# Editing a nanobody against a Noviherbaspirillum aldolase

The starting design was a 119-residue nanobody (VHH) modelled against 4-hydroxy-4-methyl-2-oxoglutarate aldolase from Noviherbaspirillum. All structures and binding changes came from computation, not measurement.

Target: MNQASTSDLHDACMNNPECQLQVARPGLKSFGAKPVYNGEITTVAASNGAPLRLRDQLSEPGQQRVLVVEGGGHAAEWALLGDKLSQLALDNGWSGVVLNGYVRDVATLRNIPLGIHALGSISSRPRWPAHIQAMHDIALAFQGVRFLPGQWLYADEDGIVVVARRITV

Starting design: QVQLVESGGGLVQAGGSLRLSCTASGRTSDIFDYAWFRQAPGKEREFLATVDVKYGITYYMDSVKGRFTISRDKGKNTVYLQMDSLKPEDTAVYYCTAIRGYEVSVYYWGQGTQVTVSS

Predicted complex (target, then binder):
């Protein structure tokens, strides 16, 4: 009925190479009203030095997927996800967003039942628009995890784990 | 800081094969993944396949799975894309990508090599 904890998933997978288990390092914080979530990974990255417009990705049918975003890490200058985009993601059936970067509108995000993990929050948004192309389905690497489309991500209050495919037990 | 040079493109008949190469130079010791993308005329750039440097674990998009194979020559900092059973729909510019990542992903791109598959 409920998702197994990430600790239990770790213990089930640690001796099974077929899981291709990866455990995210600490540093990503939960911001949404749904701290426990999972889904198939799809990825997006911005070009170096350019802000990313997540509306394009989150406007697509989510199909209970998790969007994993390279947002520039701790050096990012802007929030890439706020209340309006988070509501859009929920409305379109996304399970969650995992962002290597920052969010804003934290008080409102607490009431949106979308999985949201990010490094923290910042008040600013990009000075937009510039002509920026997102890179879709490219491998991402942060917090010690290699994120690829088609993997499965599990998140809870302890953290995030990634495995090669959905674990149905 | 990382330069990538693709080669091996050209004209080939449908059903034929080509092998693309991508040689990395510069600061390559921290590269995490190599990947291939393509871009057909009038279409968005499309991810095809990736291989990680440490373990050689590969991943393929469904559109090319079973026909394309990504591999590496560790000694030459070279990644390959073997393309078999080529179709006219595979006509595109093919790009190699190198990915360095620790706390943030950093991407390097080649200039691309043209592949044309004739009927």
């Amino acid at each position: 009925m409920n998702q197994a904890s990430t600790s239990d998933l770790h213990d089930a997978c640690m001796n099974n190479p077929e899981c291709q288990l990866q455990v995210a390092r600490p540093g990503l914080k939960s911001f949404g009203a749904k701290p426990v979530y999972n889904g198939e990974i799809t990825t997006v990255a911005a070009s170096n030095g350019a802000p990313l417009r997540l509306r394009d990705q989150l406007s697509e049918p989510g199909q209970q997927r998790v969007l994993v975003v390279e947002g520039g890490g701790h050096a990012a200058e802007w929030a890439l996800l706020g209340d309006k985009l988070s509501q859009l993601a929920l409305d379109n059936g996304w399970s969650g967003v995992v962002l290597n970067g920052y969010v804003r509108d934290v008080a409102t995000l607490r009431n949106i039942p979308l999985g949201i993990h990010a490094l923290g929050s910042i008040s600013s948004r990009p000075r937009w628009p510039a002509h920026i192309q997102a890179m879709h389905d490219i491998a991402l690497a942060f917090q010690g995890v290699r994120f690829l489309p088609g993997q499965w991500l599990y998140a809870d209050e302890d953290g995030i784990v990634v495995v090669a495919r959905r674990i149905t037990v | 800081q990382v330069q990538l040079v693709e080669s091996g493109g050209g004209l080939v008949q449908a059903g034929g094969s080509l092998r693309l190469s991508c040689t990395a130079s510069g600061r390559t010791s921290d590269i995490f993944d190599y990947a291939w993308f393509r871009q057909a005329p009038g279409k968005e750039r499309e991810f095809l396949a990736t291989v990680d440097v440490k373990y050689g674990i590969t991943y393929y998009m469904d559109s090319v799975k079973g026909r394309f194979t990504i591999s590496r020559d560790k000694g030459k900092n070279t990644v390959y894309l073997q393309m078999d059973s080529l179709k006219p729909e595979d006509t595109a510019v093919y790009y190699c990508t190198a990915i360095r990542g620790y706390e943030v992903s950093v991407y390097y791109w080649g200039q691309g090599t043209q592949v044309t598959v004739s009927s």

Numbering is sequential along each chain, with no antibody scheme, and residues are the binder's unless marked as the target's.

The nanobody lay across target residues M135 to P149. In CDR1, F32 and D33 met target R146, while CDR2 residues T50 and Y59 covered target L148. In CDR3, S105 hydrogen-bonded to target E70 and A141. Framework residues F37, F47 and W109 rested on target I138, D137 and M135, respectively. Each variant was built from and compared with the best design so far, called the reference.

## 1. Y59R and Y102T

Y59 had packed against target L148 and P149, while CDR3 residue Y102 grazed target A141 to Q143. With both edits applied, predicted binding went up, and this variant became the reference.

R59 retained the contact with target P149, T102 lightly reached target G144, and D33 lost its salt bridge to target R146. These contacts did not explain the gain.

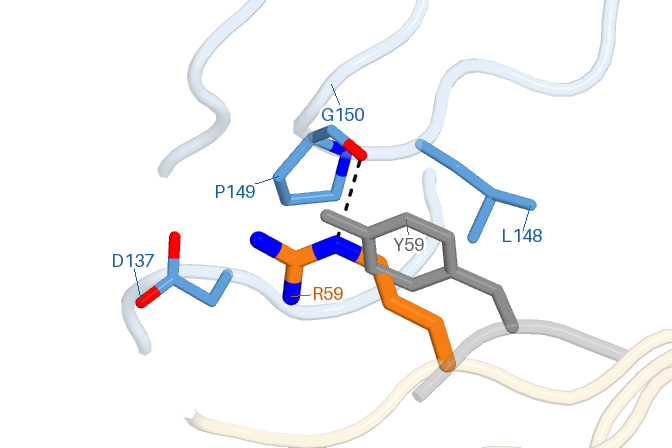
Y59R near target L148 and P149, with the old side chain gray, the new one orange and target residues blue. Only one of the repeated predictions is pictured each time, with dashes for its possible hydrogen bonds; a bond that most other predictions lack is treated as absent in the text.

## 2. F32R and Y107Q

F32 had rested on target A141 and R146. Y107, in CDR3, had covered target A45, M135 and I138 and hydrogen-bonded to the target A139 backbone. Expected affinity fell sharply, and the reference stood.

R32 brought a positive charge close to target R146, and Q107 kept only the contact with target I138. Repulsion and lost nonpolar packing may both have contributed.

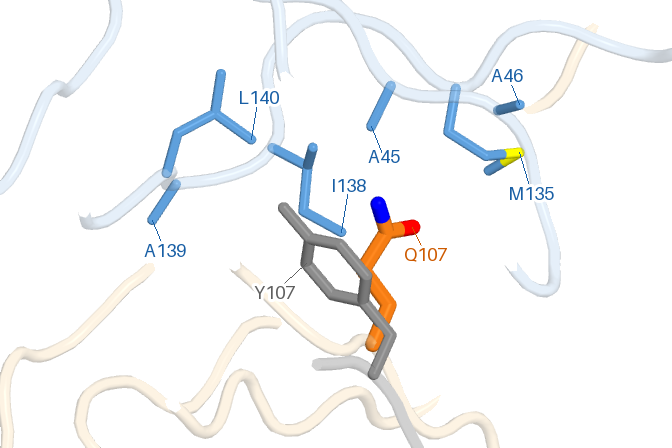
Y107Q near target A45, M135, I138 and A139.

## 3. F32Y and D33K

F32 had contacted target A141 and R146, and D33 target A139. Predicted affinity decreased greatly, so neither edit was kept.

The variant could not be placed reliably on the target. A lysine near target R146 might have been repelled, but no contacts could confirm this.

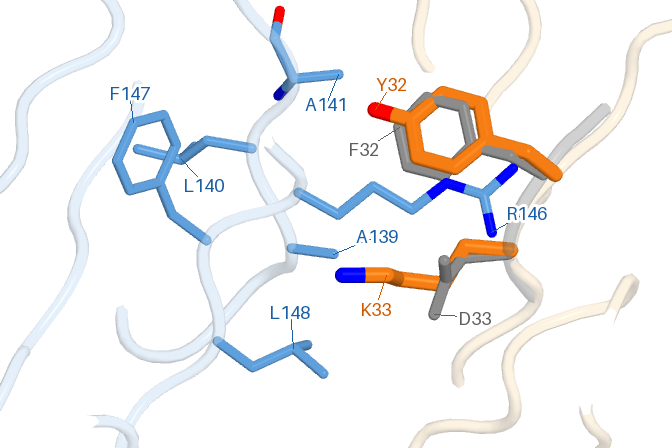
F32Y and D33K laid onto the earlier design's pose, near target A139, A141 and R146.

## 4. D52W and I99W

In the reference, CDR2 residue D52 formed a salt bridge with target R146, and CDR3 residue I99 leaned on target I138. The edits greatly reduced modelled binding and were discarded.

No dependable binding orientation emerged. D52W removed a complementary charge, and either tryptophan may have been too bulky.

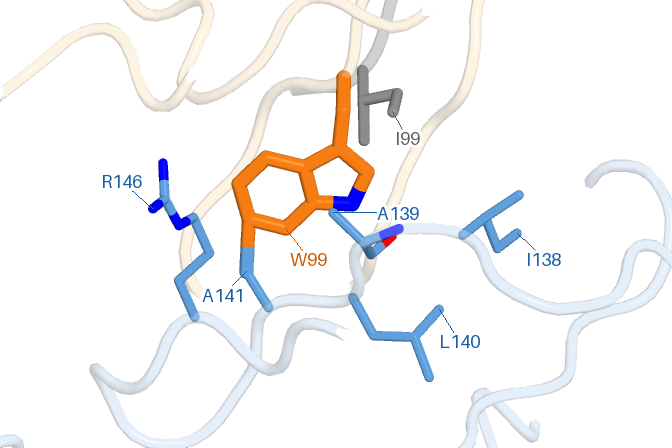
I99W near target I138, A139 and L140.

## 5. I99T and Y107F

I99 had touched target I138, while Y107 spanned target A45, M135 and I138 and bonded to the target A139 backbone. Carrying both edits, the nanobody was predicted to bind better and became the reference.

T99 now supplied a hydrogen bond to the target A139 backbone. F107 preserved the ring's packing and extended it to target L140, which S105 also reached. The pair seemed to divide the work, with a small hydroxyl-bearing residue serving the backbone and a nonpolar ring covering the hydrophobic patch.

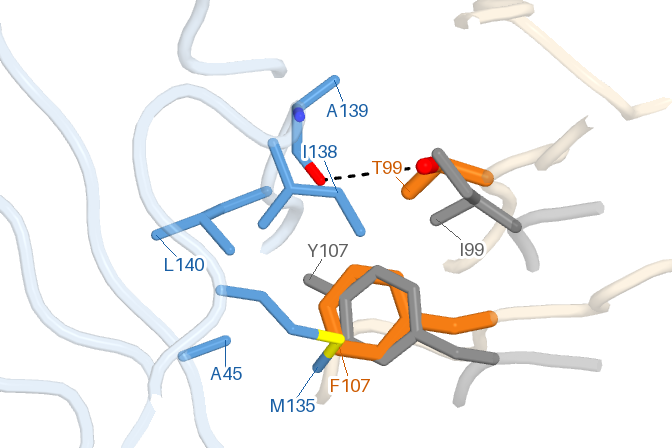
Y107F and I99T near target A45, M135, I138, A139 and L140.

## 6. F32L and D33G

F32 had packed against target A139, A141 and R146, and D33 against target A139 and L148. According to the model, the edits likely diminished binding by a wide margin, and they were dropped.

L32 no longer reached target A139, and G33 made no lasting contact. Leucine offers less flat surface than phenylalanine, and glycine may have loosened CDR1.

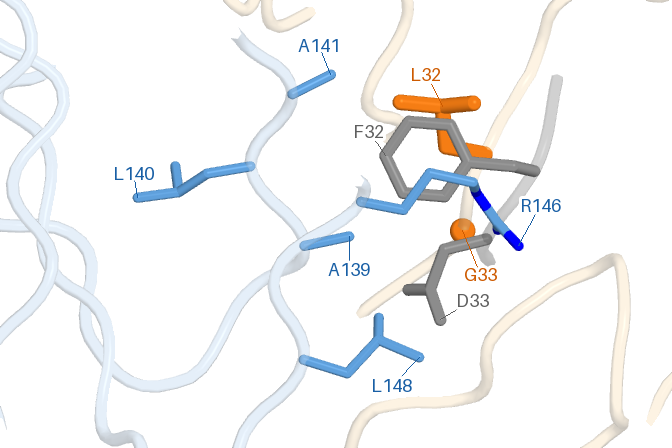
F32L and D33G near target A139, A141, R146 and L148.

## 7. F32L and T99Q

F32 had lain over target A139, A141 and R146, with T99 bonded to the target A139 backbone. With these edits, predicted binding went far down, and the reference stayed.

Both new side chains only brushed the target. D33 regained its salt bridge, but backbone-to-backbone hydrogen bonds disappeared from T102 to target Q143 and G144, and from S105 to target A141. The longer glutamine may have displaced CDR3, although F32L could also have been responsible.

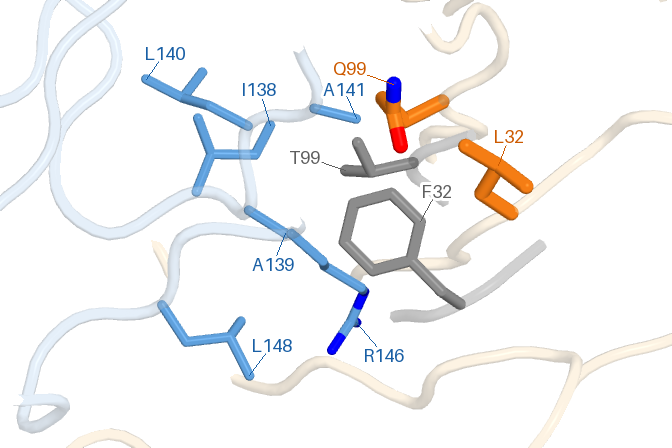
F32L and T99Q near target A139, A141 and R146.

## 8. T99M and F107I

T99 had bonded to target A139, and F107 had covered target A45, M135, I138 and L140. Computed affinity fell steeply, and both edits were set aside.

M99 touched target I138 without a hydrogen bond, and I107 reached only target M135. The same T102 and S105 backbone bonds vanished, suggesting that the side chains at 99 and 107 helped seat the loop.

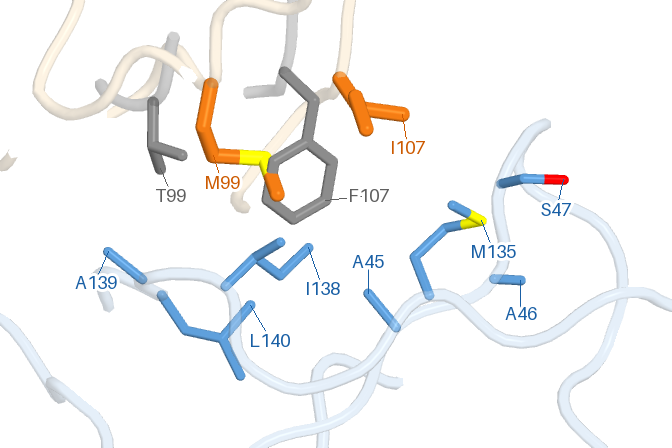
F107I and T99M near target A45, M135, I138, A139 and L140.

## 9. R100A and E103Y

In CDR3, R100 had skimmed target A141, while the E103 backbone hydrogen-bonded to target N100. Predicted affinity increased, making this variant the reference.

A100 remained peripheral. Y103 kept the backbone bond and packed against target R25 and Q143, while T102 gained a backbone bond with target F142. The added packing or the removal of charged side chains could have helped.

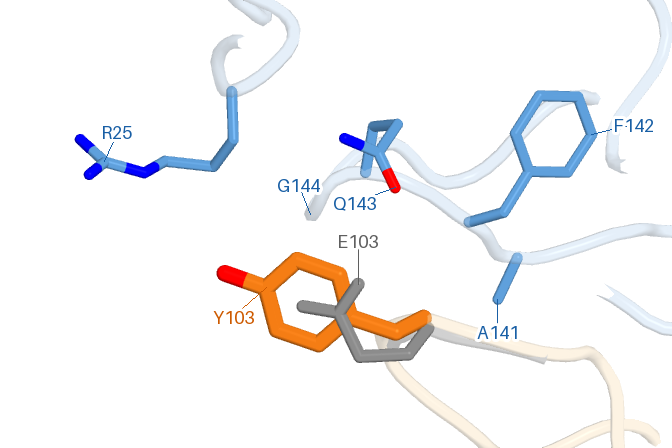
E103Y near target R25 and Q143.

## 10. V104A and S105T

In CDR3, V104 had sat against target G72, while S105 bonded to target E70 and A141 through side chain and backbone. The edits strongly reduced predicted binding and were not retained.

T105 reproduced the serine's contacts, but A104 made only glancing ones, and T99 lost its bond to target A139. Lost valine packing or crowding by threonine's extra methyl may have shifted the loop.

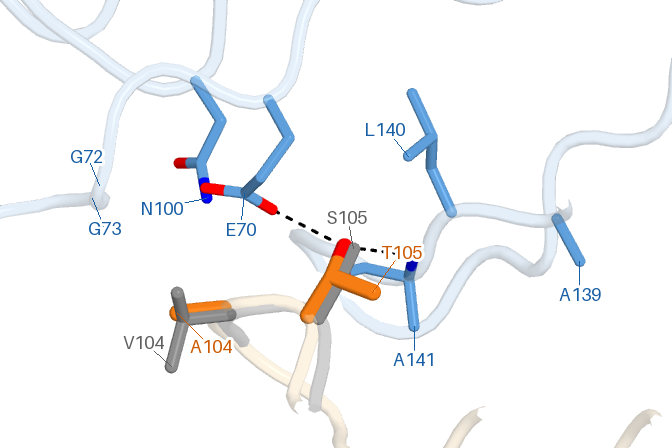
S105T and V104A near target E70, G72 and A141.

## 11. D33A and I57N

D33 had packed against target A139 and L148, and CDR2 residue I57 had lightly touched target Q20. This variant was expected to bind better than the reference and replaced it.

N57 hydrogen-bonded to target Q20, and A33 made only faint contact. F32 reached target L140, although T102 lost its bond with target F142. An amide probably suited the target glutamine, and alanine may have spared the cost of burying a charge beside nonpolar residues.

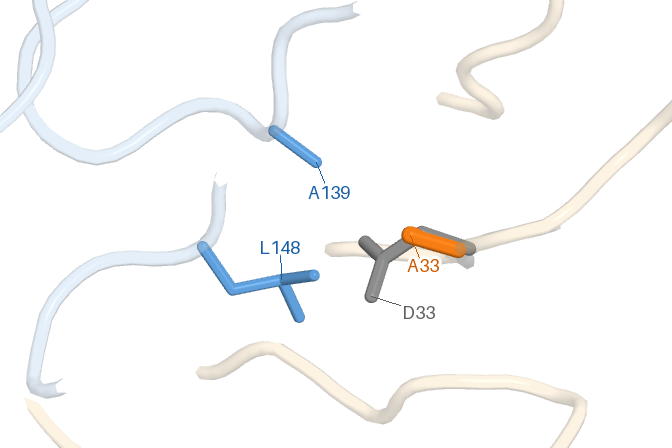
D33A near target A139 and L148.

## 12. T50V and Y103F

T50 had only grazed target L148, while Y103 lay against target R25 and Q143. The model indicated that the edits likely had little effect on binding, so the reference remained.

V50 packed against target L148 without evident benefit. F103 matched the tyrosine's contacts, suggesting that the hydroxyl was dispensable.

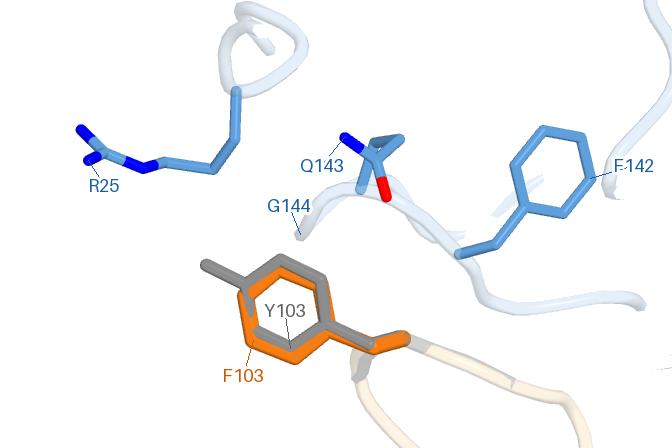
Y103F near target R25 and Q143.

## 13. F32Y and N57Q

F32 had covered target A139 to A141 and R146, and N57 had bonded to target Q20. With both edits applied, predicted binding went down, and neither was kept.

Y32 preserved the packing and added hydrogen bonds to the backbone of target L140 and A141. Q57 still bonded to target Q20. The contacts did not explain the decline, though burying a hydroxyl or ordering a longer amide can carry a cost.

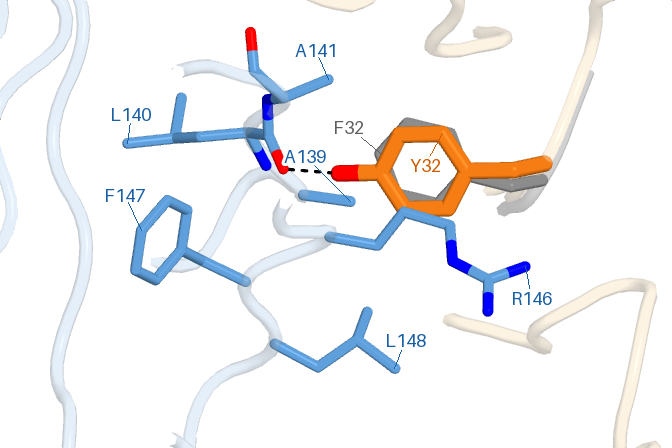
F32Y near target A139, L140, A141 and R146.

## 14. A100G and Y103G

A100 had brushed target A141, and Y103 had packed against target R25 and Q143. Expected affinity held about steady, leaving the reference in place.

G103 lost the ring contacts but kept the backbone bond to target N100, and T102 regained its bond with target F142. The gain in variant 9 may therefore have owed more to removing the original side chains than to adding a ring.

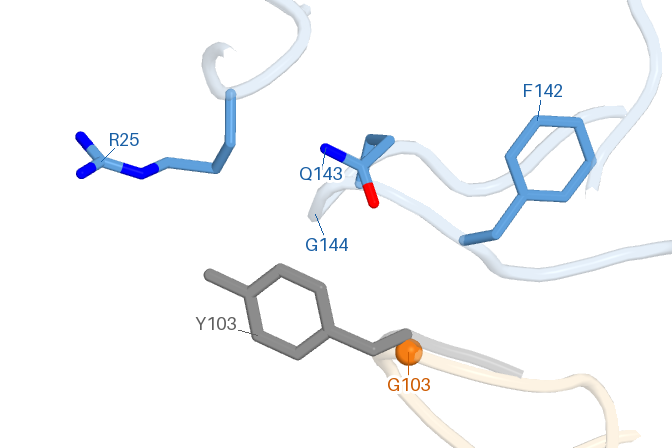
Y103G near target R25 and Q143.

## 15. F32P and T102F

F32 had covered target A139 to A141 and R146, while the T102 backbone paired with target Q143 and G144. Predicted affinity decreased markedly, and the edits were discarded.

The complex could not be modelled with confidence. Proline may have distorted CDR1, or phenylalanine may have crowded CDR3.

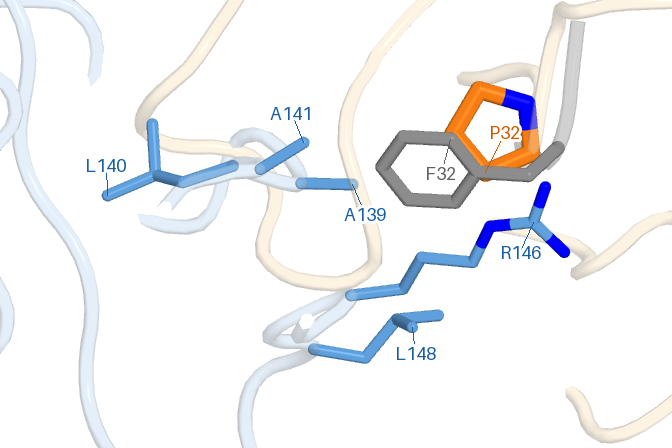
F32P laid onto the earlier design's pose, near target A139, A141 and R146.

## The final design

Variant 11 was the best overall, carrying D33A, I57N, Y59R, I99T, R100A, Y102T, E103Y and Y107F. It was predicted to bind far better than the starting design, with a confidently modelled interface that included a salt bridge from R59 to target E40.

Final design: QVQLVESGGGLVQAGGSLRLSCTASGRTSDIFAYAWFRQAPGKEREFLATVDVKYGNTRYMDSVKGRFTISRDKGKNTVYLQMDSLKPEDTAVYYCTATAGTYVSVFYWGQGTQVTVSS

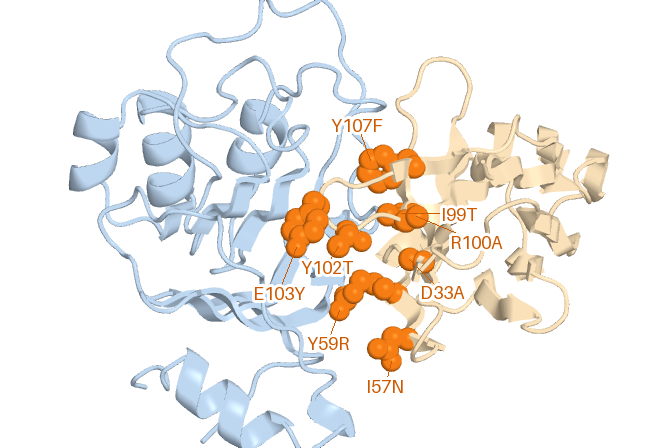
The whole final complex, with the target pale blue, the binder pale orange and side chains that differ from the start as orange spheres.

## What the predictions favored

Edits were always paired, so single-position preferences are inferences. The predictions favored phenylalanine at 32, over target A139 to A141 and R146, and at 107, over target A45, M135, I138 and L140. They also favored CDR3 seated against the target backbone, with a small hydrogen-bonding threonine at 99, backbone pairing at 102, and V104 and S105 beside target G72 and E70. At the edges, the preferred design had alanine at 33, asparagine at 57 facing target Q20 and arginine at 59 near target E40. Positions 50, 100 and 103 tolerated the uncharged alternatives tried.

The changes to avoid were replacing F32, placing positive charge near target R146, lengthening residue 99, removing the ring at 107 and altering the V104–S105 pair. Extra contacts alone did not reliably improve predicted binding.